# Mutating a minibinder against an archaeal muconolactone isomerase domain-containing protein

Target sequence: MATYFGLWKANTSLPPPPTPAEQIKQQEGFDALLRGQLKSGRLREVHAFLEGGAGYFITGDVTEEQAFEELALWSPFVNFELHRTIPFPKASEIVLRALSKRAGKA

Starting binder sequence: MSLMQAFMQYAMSGGSPEAYRKRLDMLEELGASNGSLKEKAKMVLKFLDENPEAFEPEEREEIRRLAEEAAR

A model of the two together, with the target as the first chain:
Amino acid sequence: MATYFGLWKANTSLPPPPTPAEQIKQQEGFDALLRGQLKSGRLREVHAFLEGGAGYFITGDVTEEQAFEELALWSPFVNFELHRTIPFPKASEIVLRALSKRAGKA
Amino acid sequence: MSLMQAFMQYAMSGGSPEAYRKRLDMLEELGASNGSLKEKAKMVLKFLDENPEAFEPEEREEIRRLAEEAAR
């Protein structure tokens, strides 16, 4: 399981619903799904940039399968740049181990 | 089209206010589930059985087909 950081961007190639009323229903549907995901901790944070049409999110601890399911679910509406993360102490440990190995071989 | 994409798309479409609210409540419940796709498919099948008027007949049939496939 891992925490993911994602950048989301509205798919501007997808035409919006034809009426404001239908656009509101689409937004309310997104809101309902996201509200559930925030309640369960599957999402920790989701934010829109003030520029509009884009933002970021941080997941809770999810499996790779769960992360992929989310990409697939949202893909018609939203394009993603998704990054699986590790805590910095673990990242540093991996780097130091690799550097120590090269120093031992030098 | 996947089960979850179809449900989401049809949930956000027209229909009666009561049907719309039921679909959004279910969408929130699906979002709150940490279950597998199979478990979510079973939640959807139960929802369709308990709420036959929530979707138009052709939408309901497509969602049921996708949910049965995902639940196997």
């Amino acid at each position: 399981m891992a925490t993911y950081f994602g950048l989301w961007k509205a798919n501007t190639s997808l035409p919006p619903p034809p009426t404001p009323a239908e656009q509101i229903k689409q937004q309310e549907g997104f809101d309902a799904l996201l509200r559930g995901q925030l309640k369960s901790g599957r999402l920790r944070e989701v934010h829109a940039f003030l520029e509009g049409g884009a933002g970021y999110f941080i997941t809770g601890d999810v499996t790779e399968e769960q992360a992929f399911e989310e990409l697939a679910l949202w893909s018609p509406f939203v394009n993603f740049e998704l990054h699986r993360t590790i805590p910095f102490p673990k990242a540093s440990e991996i780097v130091l181990r690799a550097l120590s190995k090269r120093a031992g071989k030098a | 089209m996947s089960l979850m994409q179809a449900f989401m798309q049809y949930a956000m479409s027209g229909g009666s206010p009561e049907a719309y609210r039921k679909r959004l409540d279910m969408l929130e419940e699906l979002g709150a589930s940490n279950g597998s796709l199979k478990e979510k498919a079973k939640m959807v099948l139960k929802f369709l059985d308990e709420n036959p008027e929530a979707f138009e007949p052709e939408e309901r049939e497509e969602i049921r087909r996708l949910a049965e496939e995902a639940a196997r």

All structures and binding outcomes here were computed predictions, with no experimental measurements behind them.

## Trial 1: Q9K+A32N

Q9K+A32N gave a better predicted binder than the starting design and became the parent, the design on which further mutations were made. In binder helix 2, A32 had rested against target G36. Asparagine kept that contact and added a hydrogen bond to the backbone of target S40, while binder S33 lost its backbone bond to target R42. Position 9, in helix 1, made no steady target contact with either side chain. This trial alone could not divide the credit.

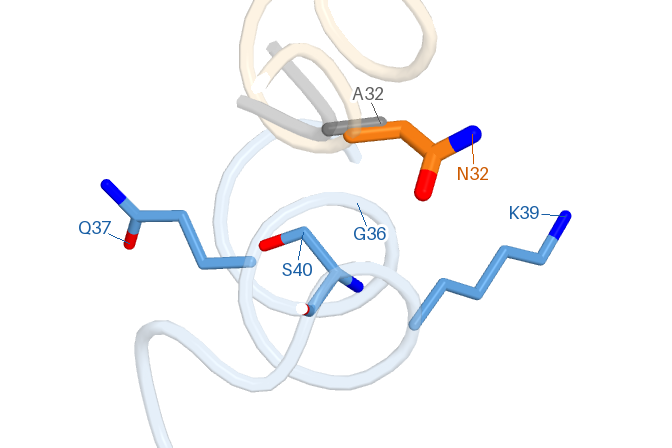
A32N beside target G36, Q37, K39 and S40, with the old side chain in gray, the new one in orange and target residues in blue. These views use one predicted model apiece and draw its polar contacts as dashes; the text follows the consensus of the predictions, so the two can differ.

## Trial 2: N32A

Reverting with N32A left predicted binding about the same, and the parent kept N32. Alanine still touched target G36 but could not hydrogen-bond to the backbone of target S40. That bond therefore seemed to be worth little, which pointed to Q9K as the source of the earlier gain, although no contact explained it.

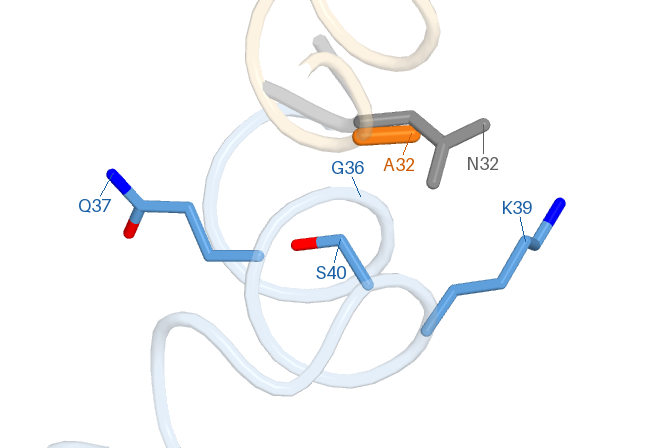
N32A beside target G36, Q37, K39 and S40.

## Trial 3: L27M+G31D

L27M+G31D made a far poorer predicted binder. In the parent's helix 2, L27 lay against target G29 and L33, and G31 shared a backbone hydrogen bond with target Q37. The mutant could not be placed reliably on the target. Aspartate may have crowded a spot where glycine let the backbones meet, but methionine could also have been responsible.

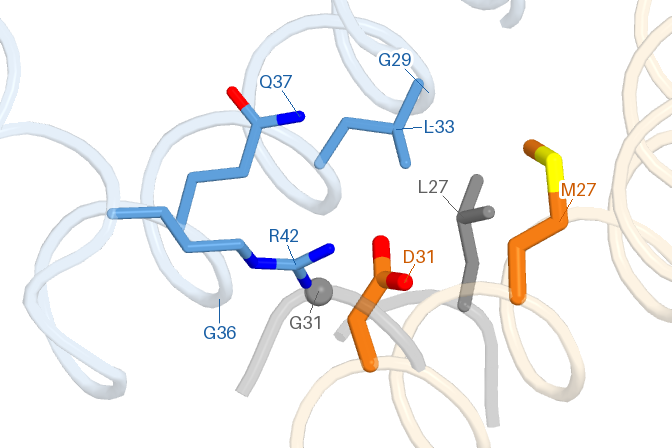
L27M+G31D with target G29, L33, G36, Q37 and R42.

## Trial 4: F7Y

With F7Y the design was a better predicted binder, and it became the parent. Neither ring made steady contact with the target from this helix 1 position. Nearby contacts changed, however: binder M4 gained target L73, binder Q5 left target A72 and L73 for P76, and binder M8 traded target L73 for G29. The added hydroxyl may have acted indirectly, by changing how the helix sat.

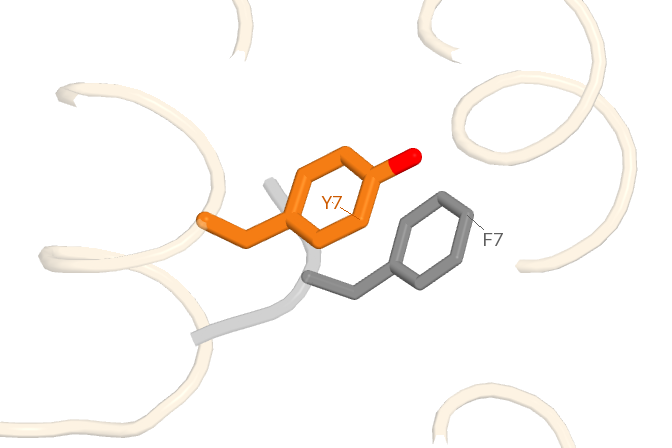
F7Y, with no target residue near enough to be drawn.

## Trial 5: M1P+M8L+Y20K

A far poorer predicted binder came from M1P+M8L+Y20K. Binder M8 had nestled against target G29, F30 and F77, whereas the shorter, branched leucine only grazed the surface. In helix 2, Y20 had leaned on target K25 and hydrogen-bonded to target E28; lysine offered a salt bridge to the latter instead. Position 1 had no steady contact before or after. Lost packing at 8 or 20 was a plausible cause, but neither was isolated here.

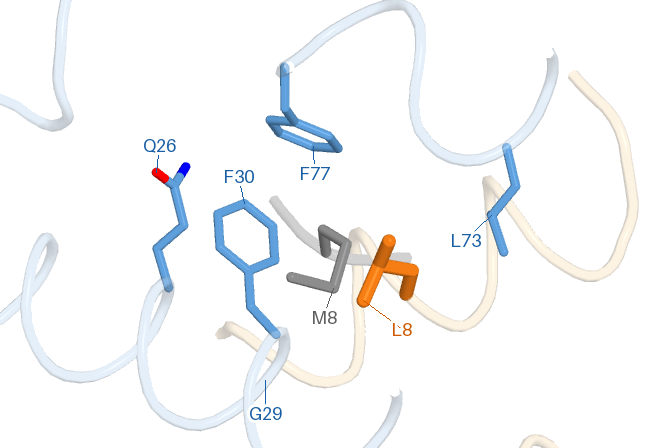
M8L among target Q26, G29, F30, L73 and F77.

## Trial 6: S2G+L27G

S2G+L27G produced a much poorer predicted binder. Binder S2 had only brushed target S75, and binder L27 had covered target G29. No dependable binding arrangement emerged for the mutant. Glycine removes side-chain packing and tends to destabilize helices, so either effect could have contributed.

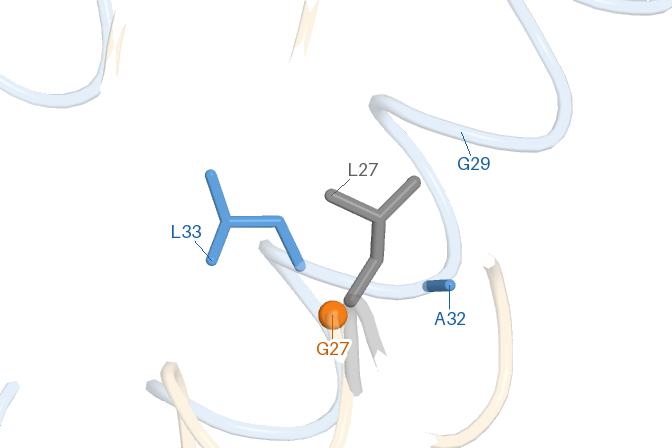
L27G opposite target G29, A32 and L33.

## Trial 7: N32S+L37P

The N32S+L37P design was a poorer predicted binder than the parent. Serine kept the packing against target G36 but lost asparagine's contact with target K39 and its hydrogen bonds to the target backbone. In helix 3, L37 had lain against target E69 and A72, while proline hardly reached E69. Both sites loosened and helix 1 contacts also changed, so the loss had no single clear source.

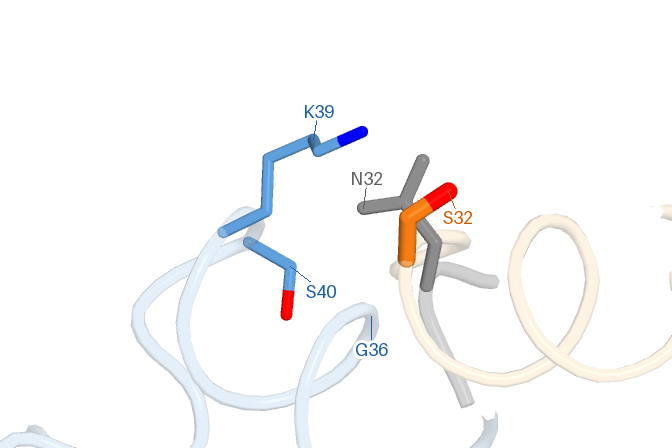
N32S near target G36, K39 and S40.

## Trial 8: G31I+N32T

G31I+N32T yielded a poorer predicted binder. Isoleucine met target L33, G36 and Q37 and made a backbone bond to target R42, but glycine's backbone bond to target Q37 disappeared. Threonine retained only the contact with target K39. The binder shifted on the target, suggesting that branched side chains on this stretch of helix 2 gained some contacts at the expense of the overall fit.

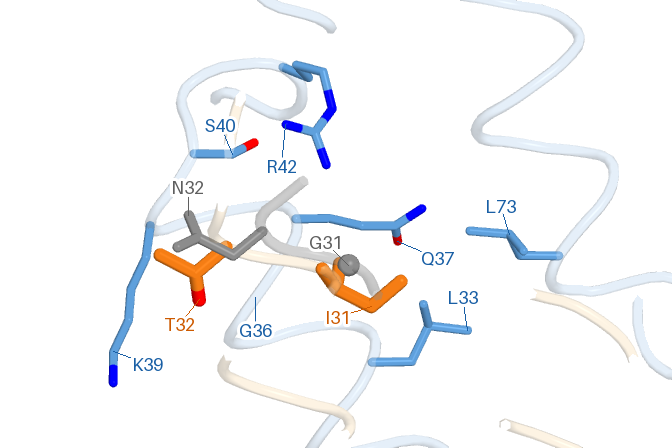
G31I+N32T with nearby target residues, including L33, G36, Q37, K39 and R42.

## Trial 9: L27V+E28S

After L27V+E28S, the design was a far poorer predicted binder. In the parent, binder L27 touched target G29, while binder E28 lay against target A32 and R35 and formed salt bridges with target R35 and K39. The mutant had no reliable modelled position. Shortening both helix 2 side chains probably removed nonpolar packing and charge pairing together.

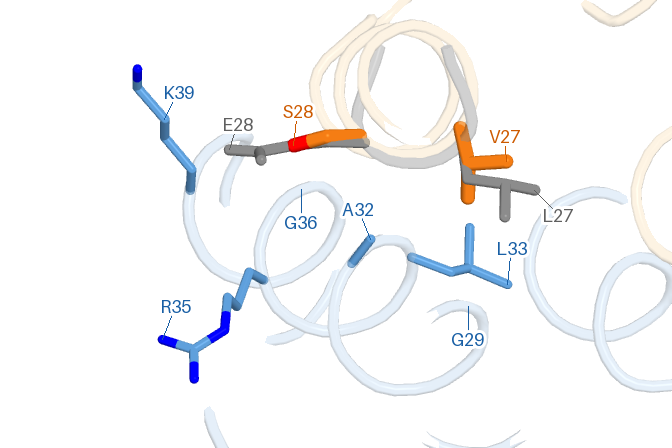
L27V+E28S facing target G29, A32, L33, R35, G36 and K39.

## Trial 10: Y20K

Y20K on its own made a far poorer predicted binder. Lysine still touched target K25 and replaced tyrosine's hydrogen bond to target E28 with a salt bridge, while some packing was lost elsewhere. The charge pair apparently could not replace the broad aromatic ring, and a positive charge beside target K25 may have added a penalty. This mutation could have sufficed for the loss in trial 5.

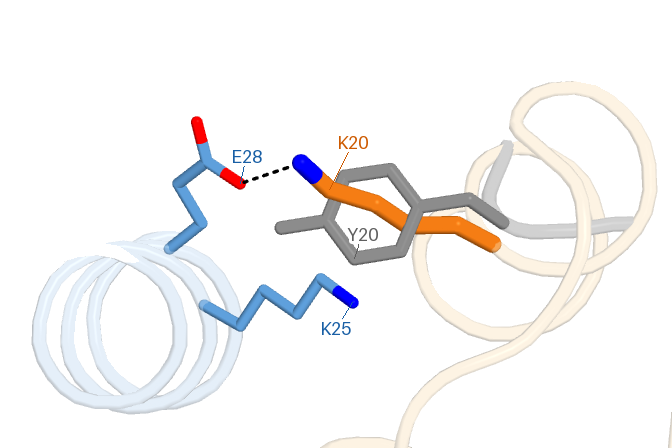
Y20K beside target K25 and E28.

## Trial 11: L24Q+L30F+L37M

L24Q+L30F+L37M resulted in a much poorer predicted binder. In helix 2, L24 had pressed against target E28, whereas glutamine only skimmed that region. Phenylalanine at 30 firmed up a faint contact with target L73, and methionine at 37 also turned to L73, leaving target E69 and A72. Weaker packing at 24 or crowding around target L73 might have explained the result.

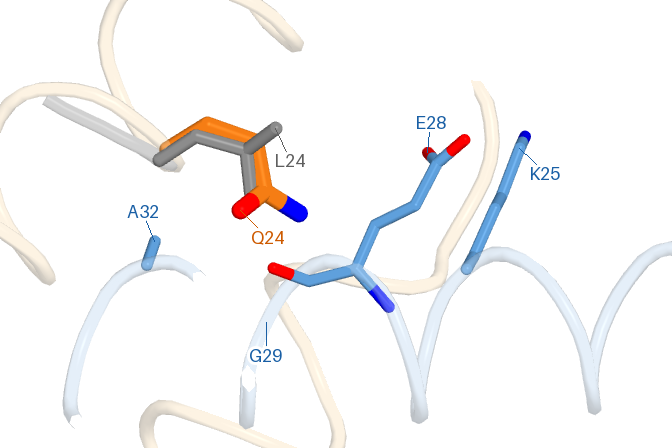
L24Q near target K25, E28, G29 and A32.

## Trial 12: Q5R

The single mutation Q5R gave a far poorer predicted binder. From helix 1, glutamine had touched target P76 and F77; arginine kept only P76. A long, charged side chain may have suited this nonpolar patch badly, though the small change in contacts did not fully explain so large a loss.

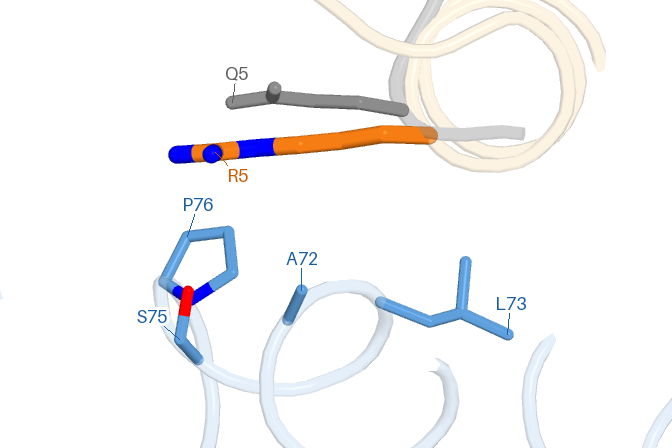
Q5R near target A72, L73, S75 and P76, with the old binder superimposed on the new pose.

## Trial 13: Y20Q

Y20Q left the design a poorer predicted binder. Glutamine stayed against target K25 but lost the hydrogen bond to target E28, and helix 1 contacts rearranged. The decline was smaller than with lysine. Together, the two substitutions suggested that tyrosine's ring and hydroxyl suited this site, and that a neutral replacement cost less than a positive one.

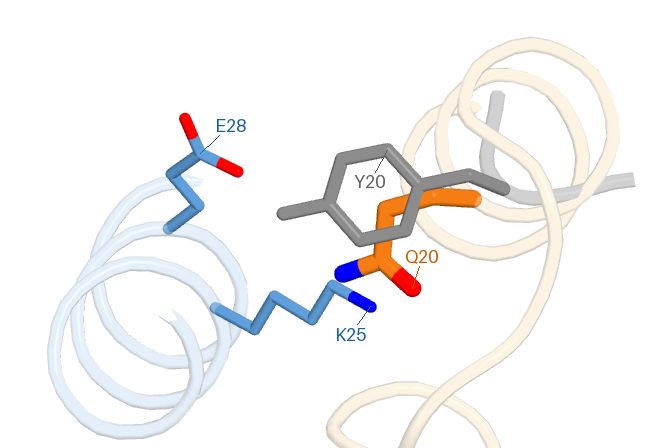
Y20Q beside target K25 and E28.

## Trial 14: M1P+Y10M+N32A

M1P+Y10M+N32A made a far better predicted binder, which became the parent. Proline at the binder's N terminus settled against target P76, where methionine had made no steady contact. Position 10 in helix 1 had no steady contact in either form, and alanine at 32 kept only the packing with target G36. Meanwhile, binder L3 gained target L73, and binder M4 gained target L33 and W74.

Closer seating of helix 1 on this hydrophobic patch was a likely reason for the gain. No mutation could be credited alone, although the neutral result of N32A in trial 2 made the other two likelier contributors.

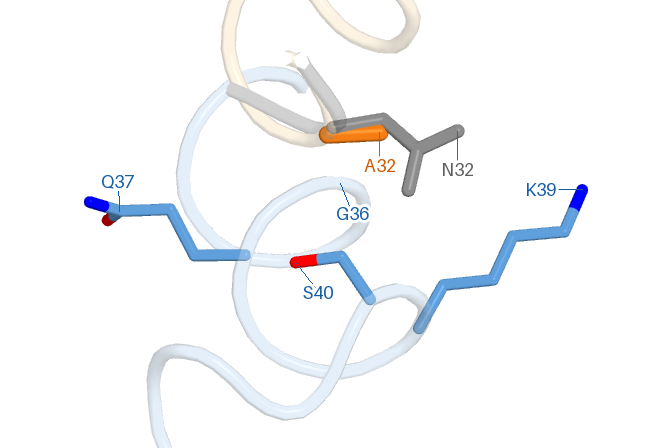
N32A with target G36, Q37, K39 and S40.

## Trial 15: L27A+A32P

L27A+A32P was a far poorer predicted binder than the new parent. Binder L27 and A32 had rested on target L33 and G36 respectively, and the mutant found no convincing placement. Alanine removed most of a hydrophobic side chain, while proline, lacking a backbone amide hydrogen, may have distorted helix 2.

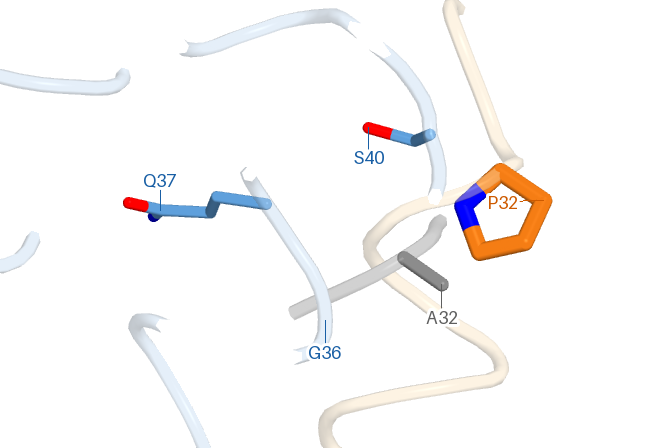
A32P near target G36, Q37 and S40.

## Trial 16: L27I+L37P

With L27I+L37P, the design was neither a better nor a poorer predicted binder, so the parent stayed. Isoleucine kept leucine's contact with target L33 and also reached target G29 and A32. Proline at 37 held on to target E69 but lost target L73. Position 27 thus appeared to accept a branched hydrophobic side chain of leucine's size, although opposing effects of the two mutations could have cancelled.

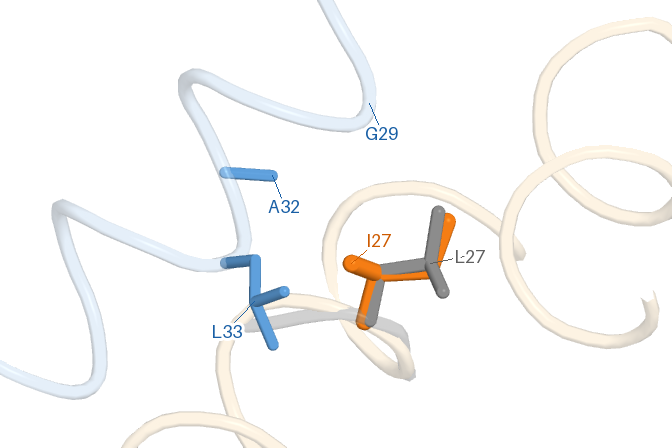
L27I opposite target G29, A32 and L33.

## Trial 17: Y7E

Y7E led to a poorer predicted binder. In this parent, binder Y7 lay against both target L33 and L73. Glutamate kept only L33, and a new contact between binder L27 and target G29 did not make up the difference. An aromatic ring probably covered the two leucines better than a carboxylate, which is costly to shield from water.

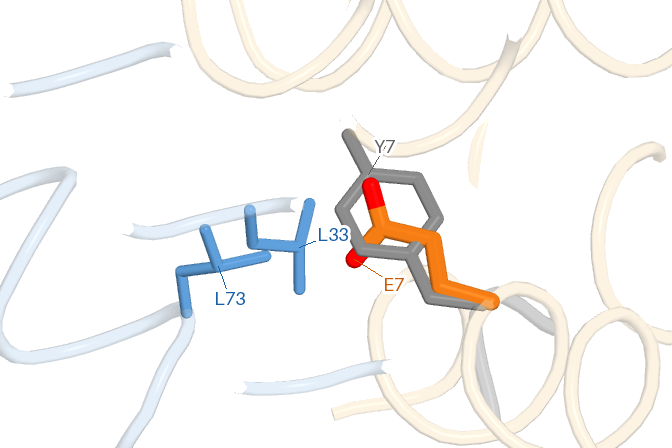
Y7E beside target L33 and L73.

## Trial 18: S33N+L37M

S33N+L37M gave a comparable predicted binder and was not carried forward. In the loop after helix 2, the backbone bond from binder S33 to target R42 gave way to a faint touch. Methionine at 37 preserved leucine's contacts with target E69 and L73, and binder P1 gained target L73. Both sites seemed to tolerate these modest changes.

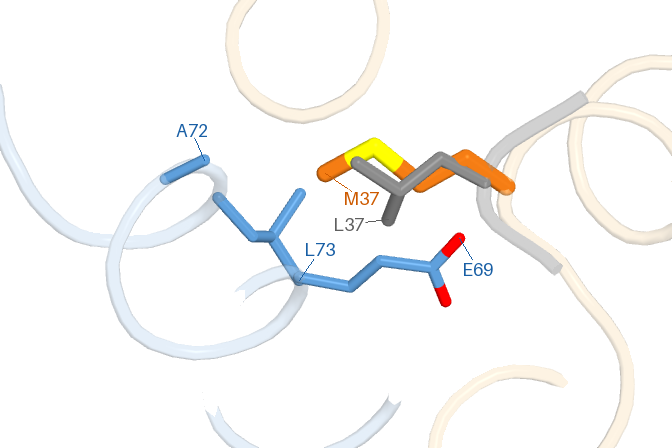
L37M near target E69, A72 and L73.

## Trial 19: L24A+L37V

L24A+L37V produced a poorer predicted binder. Alanine at 24 lost the packing with target E28 and scarcely reached target A32. Valine at 37 lost target L73 and only brushed target E69. Binder Y20 and E28 also lost packing against target K25 and A32 respectively, suggesting that the smaller side chains loosened the surrounding interface.

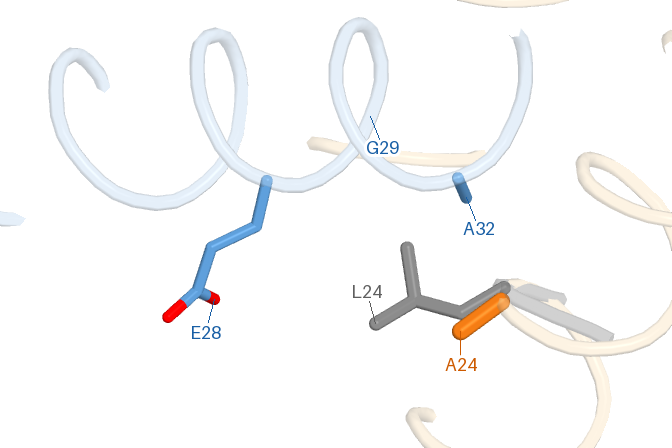
L24A near target E28, G29 and A32.

## The final design

The best design came from trial 14. It carried M1P+F7Y+Q9K+Y10M, with position 32 back at alanine. It was a far better predicted binder than the start, and its interface was modelled with confidence.

Final binder sequence: PSLMQAYMKMAMSGGSPEAYRKRLDMLEELGASNGSLKEKAKMVLKFLDENPEAFEPEEREEIRRLAEEAAR

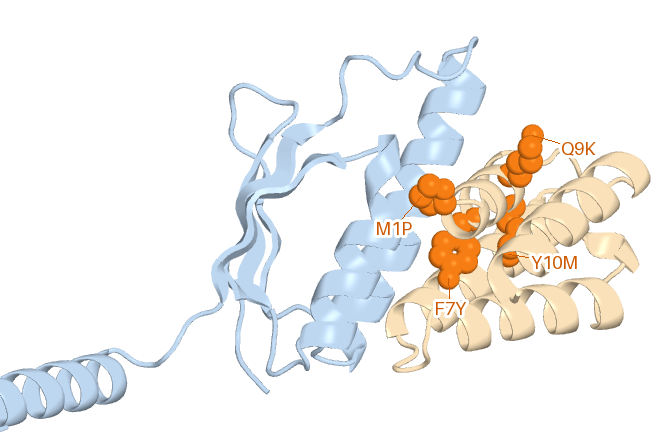
The whole final complex, with the target in pale blue, the binder in pale orange and side chains that differ from the start as orange spheres.

## What this target wanted from a binder

The predictions favored a hydrophobic face on helix 1. Binder P1, L3, M4, Y7 and M8 covered the patch formed by target F30, L33, L73, W74, P76 and F77, and binder M12 extended the interface toward target P17 and Q26. Tyrosine was preferred at 7 over phenylalanine or glutamate, and glutamine at 5 over arginine. Binder K9 and M10 accompanied gains without making steady contacts.

On helix 2, the favored designs kept Y20 against target K25 and E28, leucine at 24, leucine or isoleucine at 27, and an acidic residue at 28 paired with target R35. Small binder residues G31 and A32 sat close to target G36 and Q37, with asparagine also accepted at 32. Several of these preferences rested on combined mutations and were less certain than that for Y20. Position 37 in helix 3 was more permissive, tolerating methionine or proline in some combinations.

The predictions argued against introducing charge at binder positions 5, 7 or 20, shrinking the leucines at 24 and 27, adding bulk at 31, or putting glycine or proline in place of the contact residues of helix 2. Overall, they favored well-seated nonpolar and aromatic side chains over an extra hydrogen bond or salt bridge.